Mutations in a nanobody directed at a Bdellovibrionales HPt domain-containing protein

A tyrosine at the end of a helix, beside a row of leucines from the amino-terminal helix, marked the binding site on the target, an HPt domain-containing protein from Bdellovibrionales. All structures and binding outcomes below were predicted by computation, and none came from an experiment.

Target sequence: MSLDDLLKQLQKEYLEEIPSRIEGIQSHVDAKNMDALKEDFHKMKGTGKTYGIPEITELGEKMESLFLACPAQGLSRVNEALAILSRIHDSRTQGQAYMIHEDSRFMEIQKAS

Starting nanobody: QVQLVESGGGLVQAGGSLRLSCAASGATSGFFAMTWFRQAPGKEREFVAAVAGARGRTTYLPSVKGRFTISRDNAKNTVYLQMSSLKPEDTAVYYCGGISSILDLLNLGGYYWGQGTQVTVSS

This is the structural model for those sequences.
Amino acid sequence: MSLDDLLKQLQKEYLEEIPSRIEGIQSHVDAKNMDALKEDFHKMKGTGKTYGIPEITELGEKMESLFLACPAQGLSRVNEALAILSRIHDSRTQGQAYMIHEDSRFMEIQKAS
Amino acid sequence: QVQLVESGGGLVQAGGSLRLSCAASGATSGFFAMTWFRQAPGKEREFVAAVAGARGRTTYLPSVKGRFTISRDNAKNTVYLQMSSLKPEDTAVYYCGGISSILDLLNLGGYYWGQGTQVTVSS
């Protein structure tokens, strides 16, 4: 296995975990667990760039900022964030970056953050 | 700033062992992956081994697999190359490498190199 193949494998594994991450975030929404939700988006902020998916870092950063400023405002936006994360997963699984700055839901999250 | 410093090179008889170390400094969050490359006189730099990710996934050049072991100590920000059953063809300057993130590597700013340490295997 080449170095490039190893790095591609690790990125693929990160992508494959995204559906489980979405389910975990939804569970925290159902429980109204604001601290867990903040941590969920903090982890997205911290891992997206590392695995070569900077749009995940951007989403995580803005959502973490909402939860830090006002947890209720953060909670009101989580469903939109999960929809964006699902689109990122679908696009990256097909080998393409998601154009997150063209997503009107992300634009609203940016304005609120 | 990020610095990589190799040590542990030297002269060894064929069949012998050496342990190379590479200490990384200046990286605030450490490296996603750490690597060893080598360059023999008159040859291009050759991949030897890598360790990557939180679980320490490894890969090796086929000709060293089973003889060399890469490992790292995240607390010390240090990568090791345990070399055994050394052969004269292992003679080279060994370079430590670091990859900060996949994104930074794609942007041509994410790969760092040490100065190298000489390994000489006599027959």

Residues were numbered sequentially along each chain, not by an antibody scheme. In the starting model, Phe32 of the binder's CDR1 lay against target Leu7, Leu10, Thr50 and Tyr51, while Thr35 and framework Phe47 met target Leu3. In CDR2, Ala52, Arg57 and Thr59 gathered around target Leu6, with Arg57 forming a salt bridge to target Glu13 and Thr59 a hydrogen bond to the backbone of target Met1. In CDR3, Ile102 and Leu103 made backbone-to-backbone hydrogen bonds with target Thr50 and Lys49, respectively. Each mutant was built on and compared with the incumbent, the best design up to that point.

(1) Proline in place of Ala54 (CDR2) and threonine in place of Ser101 (CDR3) increased the binder's predicted affinity for the target. Ser101 had rested on target Thr50, and threonine, larger by a methyl group, also reached Lys49. The proline grazed target Tyr51, where alanine had made no stable contact. Binder Ile102 exchanged target Gly52 for Gln11, Leu105 gained target Leu7, and Leu103 stopped packing against target Lys49. Either added packing or a stiffer CDR2 may have helped. This mutant became the incumbent.

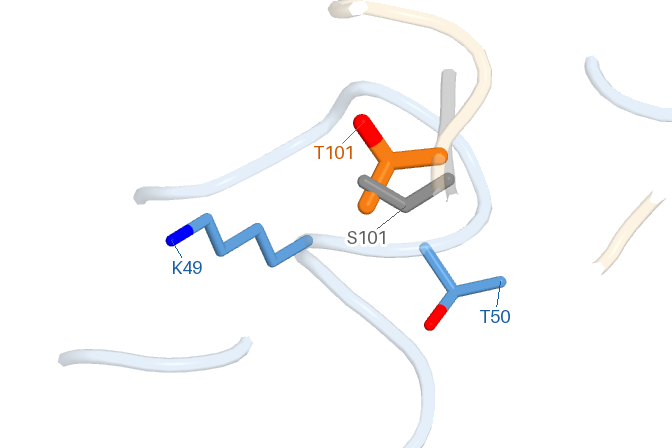
Threonine in place of Ser101, with the old side chain in gray, the new one in orange, and target Lys49 and Thr50 in blue. In every panel, a dashed line is a polar contact in that particular model; some don't hold up in repeat predictions, and the text doesn't count them.

(2) In silico, tyrosine in place of Phe32 (CDR1) and lysine in place of Gly53 (CDR2) sharply lowered affinity. Phe32 had occupied the largely nonpolar patch around target Leu7 and Tyr51, and Gly53 had just reached target Leu10. The mutant could not be placed reliably, so its contacts were unknown. A buried hydroxyl or a long charged side chain may have suited this surface poorly. Neither mutation was kept.

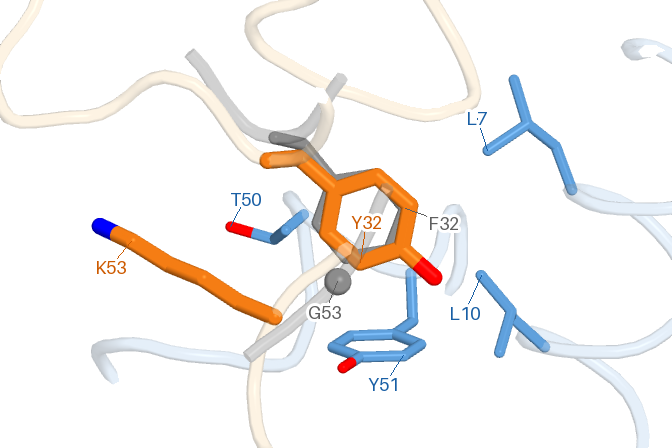
Tyrosine in place of Phe32 and lysine in place of Gly53, with target Leu7, Leu10, Thr50 and Tyr51.

(3) Engineered into the incumbent, glutamine in place of Phe32 and tryptophan in place of Tyr111 (CDR3) greatly loosened predicted binding. Glutamine held none of the phenyl ring's contacts, and tryptophan lost the tyrosine's faint touch on target Leu3. The binder shifted, gaining a salt bridge from its Arg55 to target Glu17 but losing, among other contacts, the Thr59 hydrogen bond to target Met1. A polar amide probably could not anchor CDR1 among the leucines. The incumbent stood.

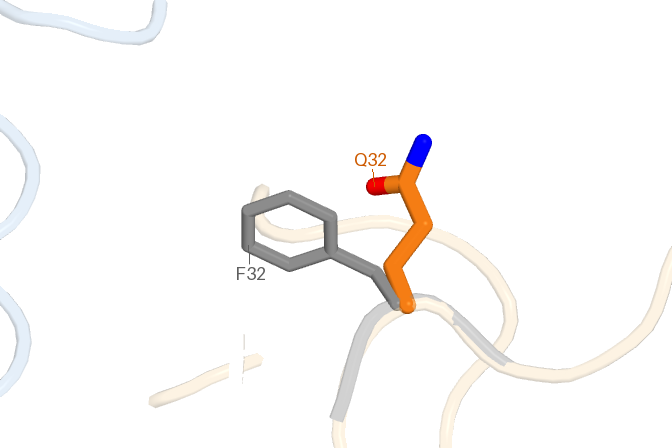
Glutamine in place of Phe32, with the earlier binder superimposed on the mutant's pose.

(4) Within CDR3, glycine in place of Thr101, valine in place of Ile102 and tryptophan in place of Leu103 decreased computed affinity. Glycine only brushed target Thr50, whereas threonine had packed there and on Lys49. Valine kept the backbone bond and met target Thr50, Tyr51 and Gly52, but fell short of Leu7 and Gln11. Tryptophan stayed on target Pro54 and made a backbone bond with Lys49. The shortened side chains plausibly cost more than the indole could supply, and the mutant was discarded.

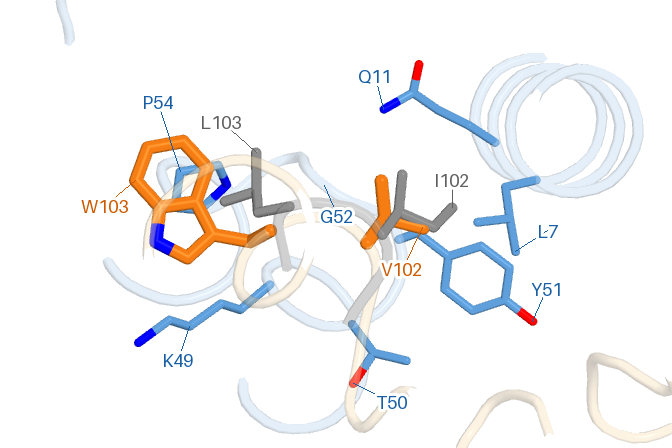
Valine in place of Ile102 and tryptophan in place of Leu103, with target Leu7, Gln11, Lys49 to Gly52, and Pro54.

(5) Isoleucine in place of Phe32, tryptophan in place of binder Pro54 and histidine in place of Leu103 were predicted to lower affinity. Isoleucine retained the phenylalanine's partners except target Leu7. Tryptophan lost the proline's light contact with target Tyr51, and histidine left target Gly52 and Pro54, where leucine had rested. Binder Ile99 settled on target Leu3 and Leu7 as Leu105 withdrew. Packing thinned at every mutated position, so no single cause could be assigned, and the incumbent remained.

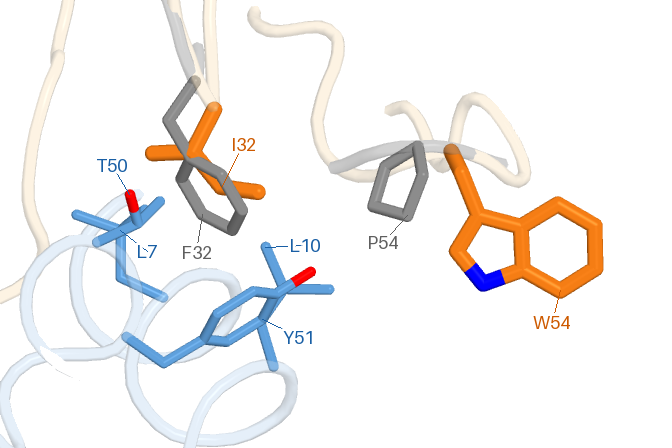
Isoleucine in place of Phe32 and tryptophan in place of binder Pro54, with target Leu7, Leu10, Thr50 and Tyr51.

(6) Introduced into CDR3, asparagine in place of Ser100, tyrosine in place of Ile102 and glutamate in place of Leu103 tightened modelled binding. Tyrosine kept the isoleucine's backbone bond and its contacts with target Leu7, Gln11 and Tyr51, and added Lys8 and Gly52. Glutamate gave up target Gly52 but stayed on Pro54, packed against Lys49 and bonded to its backbone, without a salt bridge. Asparagine lost the serine's marginal contact with target Thr50, and binder Leu105 left target Leu7. An aromatic ring spanning both target helices was a likely source of the gain, although it was not tested alone. All three mutations were carried forward.

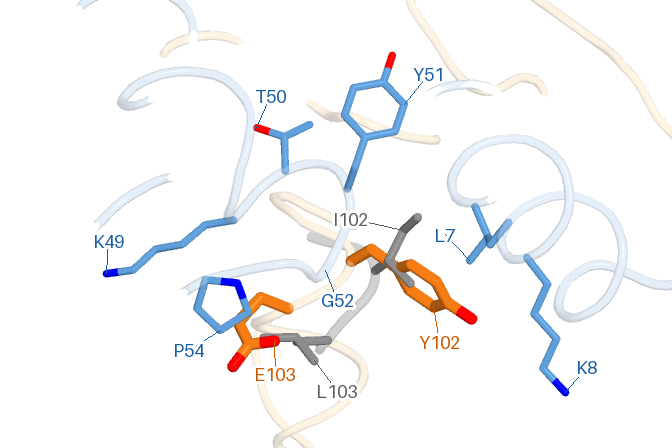
Tyrosine in place of Ile102 and glutamate in place of Leu103, with target Leu7, Lys8, Lys49 to Gly52, and Pro54.

(7) Within the binder, leucine in place of Phe31 (CDR1) and tryptophan in place of Glu103 increased predicted affinity. Tryptophan preserved the backbone bond to target Lys49 and the packing on Lys49 and Pro54, and also covered Gly52. A flat indole may fit well over the backbone that a glycine leaves exposed. Neither residue at binder position 31 contacted the target persistently, though an indirect effect remained possible. This mutant became the incumbent.

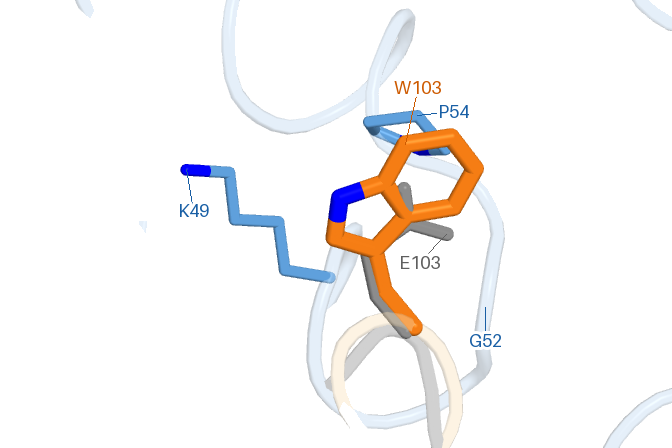
Tryptophan in place of Glu103, with target Lys49, Gly52 and Pro54.

(8) In silico, phenylalanine in place of Leu31, valine in place of Tyr102 and tyrosine in place of Trp103 lowered affinity by a wide margin. Valine still bonded to the backbone of target Thr50 but packed only against Tyr51, losing Leu7, Lys8, Gln11 and Gly52. The new tyrosine touched only target Pro54 and lacked the Lys49 backbone bond. The smaller pair apparently left much of the site uncovered, and the mutant was dropped.

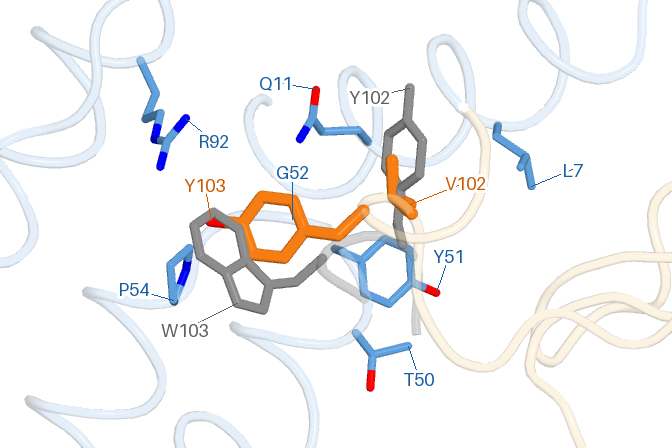
Valine in place of Tyr102 and tyrosine in place of Trp103, with target residues including Leu7, Gln11, Thr50, Tyr51 and Pro54.

(9) Built into the incumbent, tryptophan in place of Gly53 and leucine in place of Thr101 greatly weakened computed binding. Glycine had sat at the edge of target Leu10, and threonine against target Lys49 and Thr50. No dependable pose emerged for the mutant. Both mutations added bulk near the target, so crowding was a reasonable but unconfirmed explanation. Neither was retained.

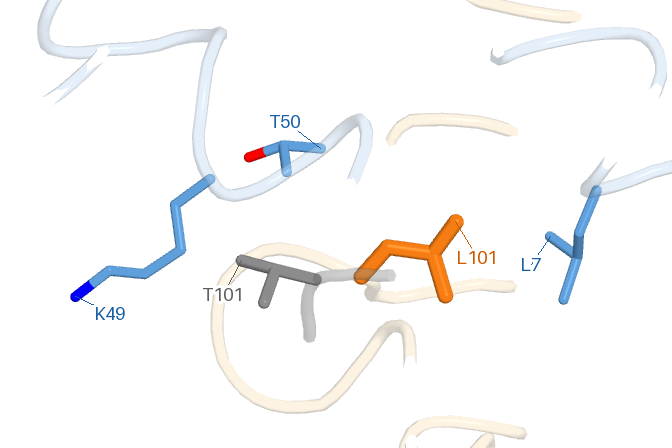
Leucine in place of Thr101, with target Leu7, Lys49 and Thr50.

(10) Asparagine in place of Thr101 and tyrosine in place of Trp103 decreased the binder's expected affinity. Asparagine met target Lys49 and Thr50 as threonine had. Tyrosine kept the backbone bond and the packing on target Lys49 and Pro54 but missed Gly52, perhaps because its ring is smaller than an indole. A new salt bridge from binder Arg55 to target Glu13 did not make up the difference, and the incumbent was unchanged.

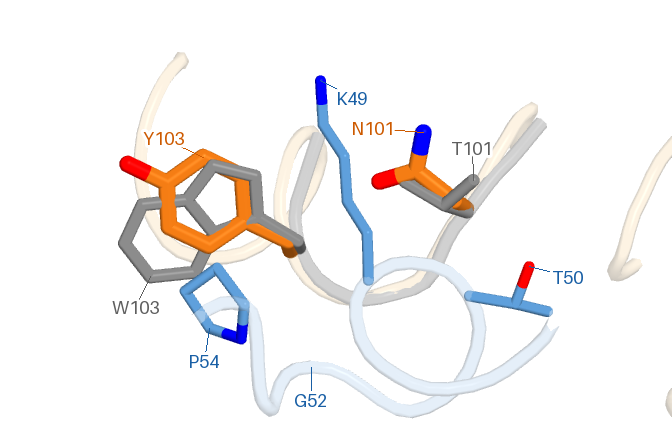
Asparagine in place of Thr101 and tyrosine in place of Trp103, with target Lys49, Thr50, Gly52 and Pro54.

(11) Phenylalanine in place of Asn100 and glycine in place of Trp103 were predicted to lower affinity steeply. Glycine lost every contact of the tryptophan, including the backbone bond, and phenylalanine, replacing a residue with no stable contact, merely skimmed target Thr50. Binder Thr101 came away from target Lys49 and Thr50, and Thr35 from target Leu3, although binder Leu105 and Leu106 found target Leu3 and Leu7. Exchanging the indole for a flexible glycine may have unsettled this stretch of CDR3. The mutant was set aside.

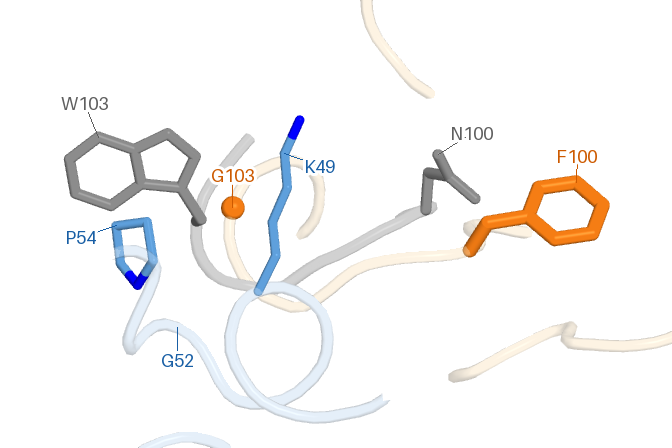
Phenylalanine in place of Asn100 and glycine in place of Trp103, with target Lys49, Gly52 and Pro54.

(12) Engineered together, glycine in place of Ala33 (CDR1), glutamate in place of Ile99 (CDR3) and proline in place of Thr101 severely loosened modelled binding. Ala33 had lightly touched target Leu7, Ile99 had grazed target Leu3 and Leu7, and Thr101 had lain on target Lys49 and Thr50. The new complex was too uncertain to interpret. A charge beside the leucines, or altered loop geometry from proline or glycine, could have been responsible. The incumbent stood.

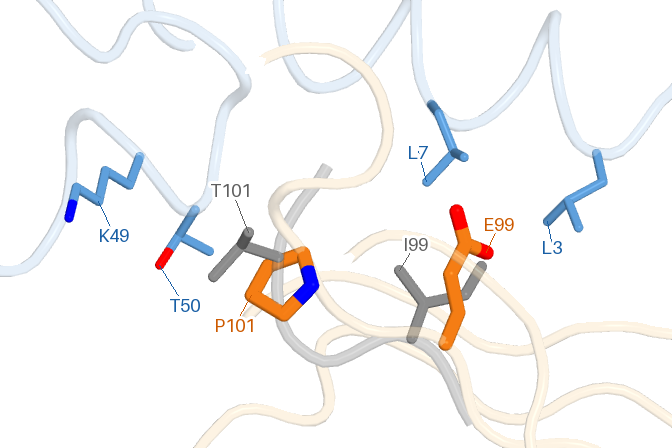
Glutamate in place of Ile99 and proline in place of Thr101, with target Leu3, Leu7, Lys49 and Thr50.

(13) Methionine in place of Thr59 (CDR2) and tryptophan in place of Tyr102 greatly decreased predicted affinity. Methionine lay against target Met1 and Leu6 but, having no hydroxyl, lost the hydrogen bond to the Met1 backbone. Tryptophan had the same partners as tyrosine. Binder Thr101 lost target Lys49, while Arg55 paired with target Glu17. The missing bond or a strained indole fit may have mattered, but the contacts did not fully explain so large a drop. Both mutations were rejected.

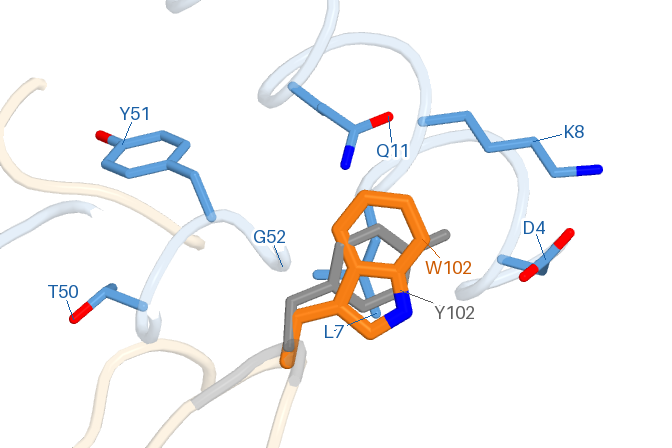
Tryptophan in place of Tyr102, with target Asp4, Leu7, Lys8, Gln11 and Thr50 to Gly52.

(14) In silico, glutamate in place of Gly53 and asparagine in place of Tyr111 strongly lowered affinity. Glutamate, like glycine, only grazed target Leu10. Asparagine lost the slight contact with target Leu3, and binder Ala52 lifted off target Leu6. These modest changes did not account for the size of the effect, though a carboxylate near leucines may have been costly to desolvate. The incumbent was retained.

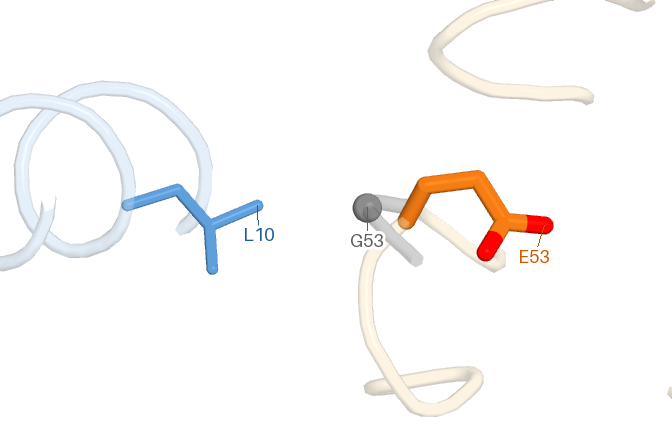
Glutamate in place of Gly53, with target Leu10.

(15) Placed in the incumbent, leucine for Phe32, threonine for Gly53 and valine for Thr101 made predicted binding far looser. The original residues had together bordered target Leu7, Leu10 and Lys49 to Tyr51, but the mutant gave no trustworthy pose for comparison. Loss of the aromatic ring and a branched side chain at a glycine position were both possible causes, and the valine could not be excluded. None was carried forward.

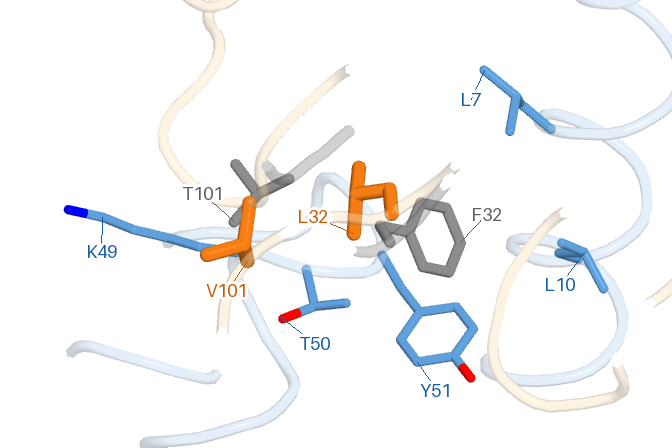
Leucine in place of Phe32 and valine in place of Thr101, superimposed on the incumbent's pose, with target Leu7, Leu10 and Lys49 to Tyr51.

(16) Within the binder, glutamine in place of both Thr59 and Tyr102 greatly decreased computed affinity. Gln59 touched target Met1 and Leu6 without the threonine's hydrogen bond. Gln102 kept the backbone bond to target Thr50 and gained a hydrogen bond to the backbone of Leu7, but lost Lys8, Gln11 and Gly52. The new polar contact apparently could not repay the combined losses, and the mutant was not adopted.

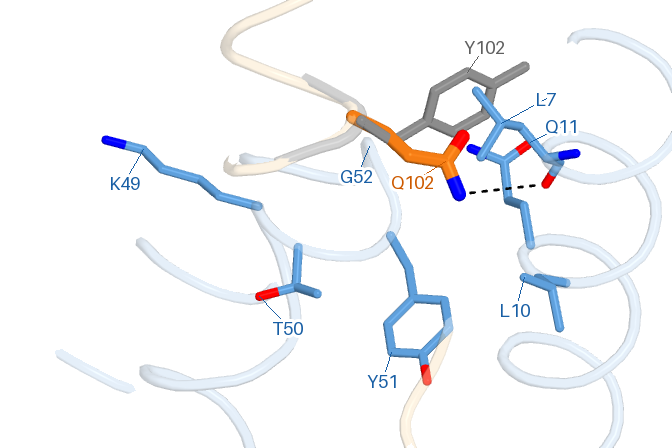
Glutamine in place of Tyr102, with target Leu7, Leu10, Gln11 and Lys49 to Gly52.

The best design overall was mutant 7, which differed from the start by Leu31, Pro54, Asn100, Thr101, Tyr102 and Trp103. Its interface was modelled with confidence, and its predicted binding was far better than that of the starting nanobody.

Final sequence: QVQLVESGGGLVQAGGSLRLSCAASGATSGLFAMTWFRQAPGKEREFVAAVAGPRGRTTYLPSVKGRFTISRDNAKNTVYLQMSSLKPEDTAVYYCGGINTYWDLLNLGGYYWGQGTQVTVSS

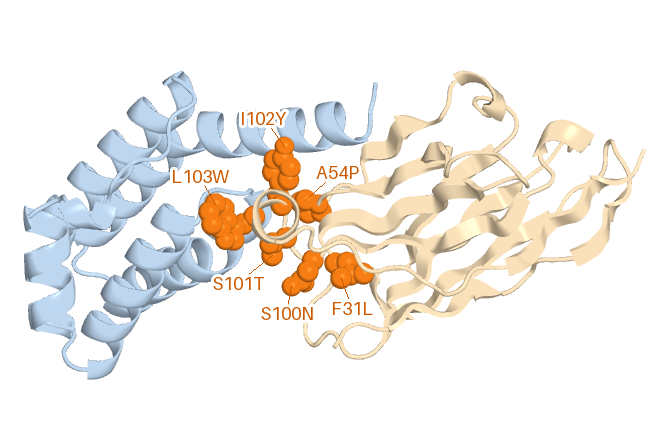
The whole final complex, with the target in pale blue, the binder in pale orange and the side chains that differ from the start as orange spheres.

Because mutations always came in groups, the preferences at single positions were inferences. The predictions favored an interface carried by aromatic binder residues: phenylalanine at 32 against target Leu7, Leu10, Thr50 and Tyr51, tyrosine at 102 reaching from Tyr51 to the amino-terminal helix, and tryptophan at 103 over target Lys49, Gly52 and Pro54. They also favored keeping the CDR3 backbone bonds to target Lys49 and Thr50, with a compact threonine at binder position 101 and another at 59 to bond with target Met1. Binder Thr35, Phe47 and Ala52 covered target Leu3 and Leu6, and Arg57 paired with target Glu13, but these were never varied. The predictions argued against replacing binder Gly53 or Phe32, shrinking the side chains at 102 and 103, adding charge at 53 or 99 beside the target's leucines, and giving up central packing for a peripheral salt bridge.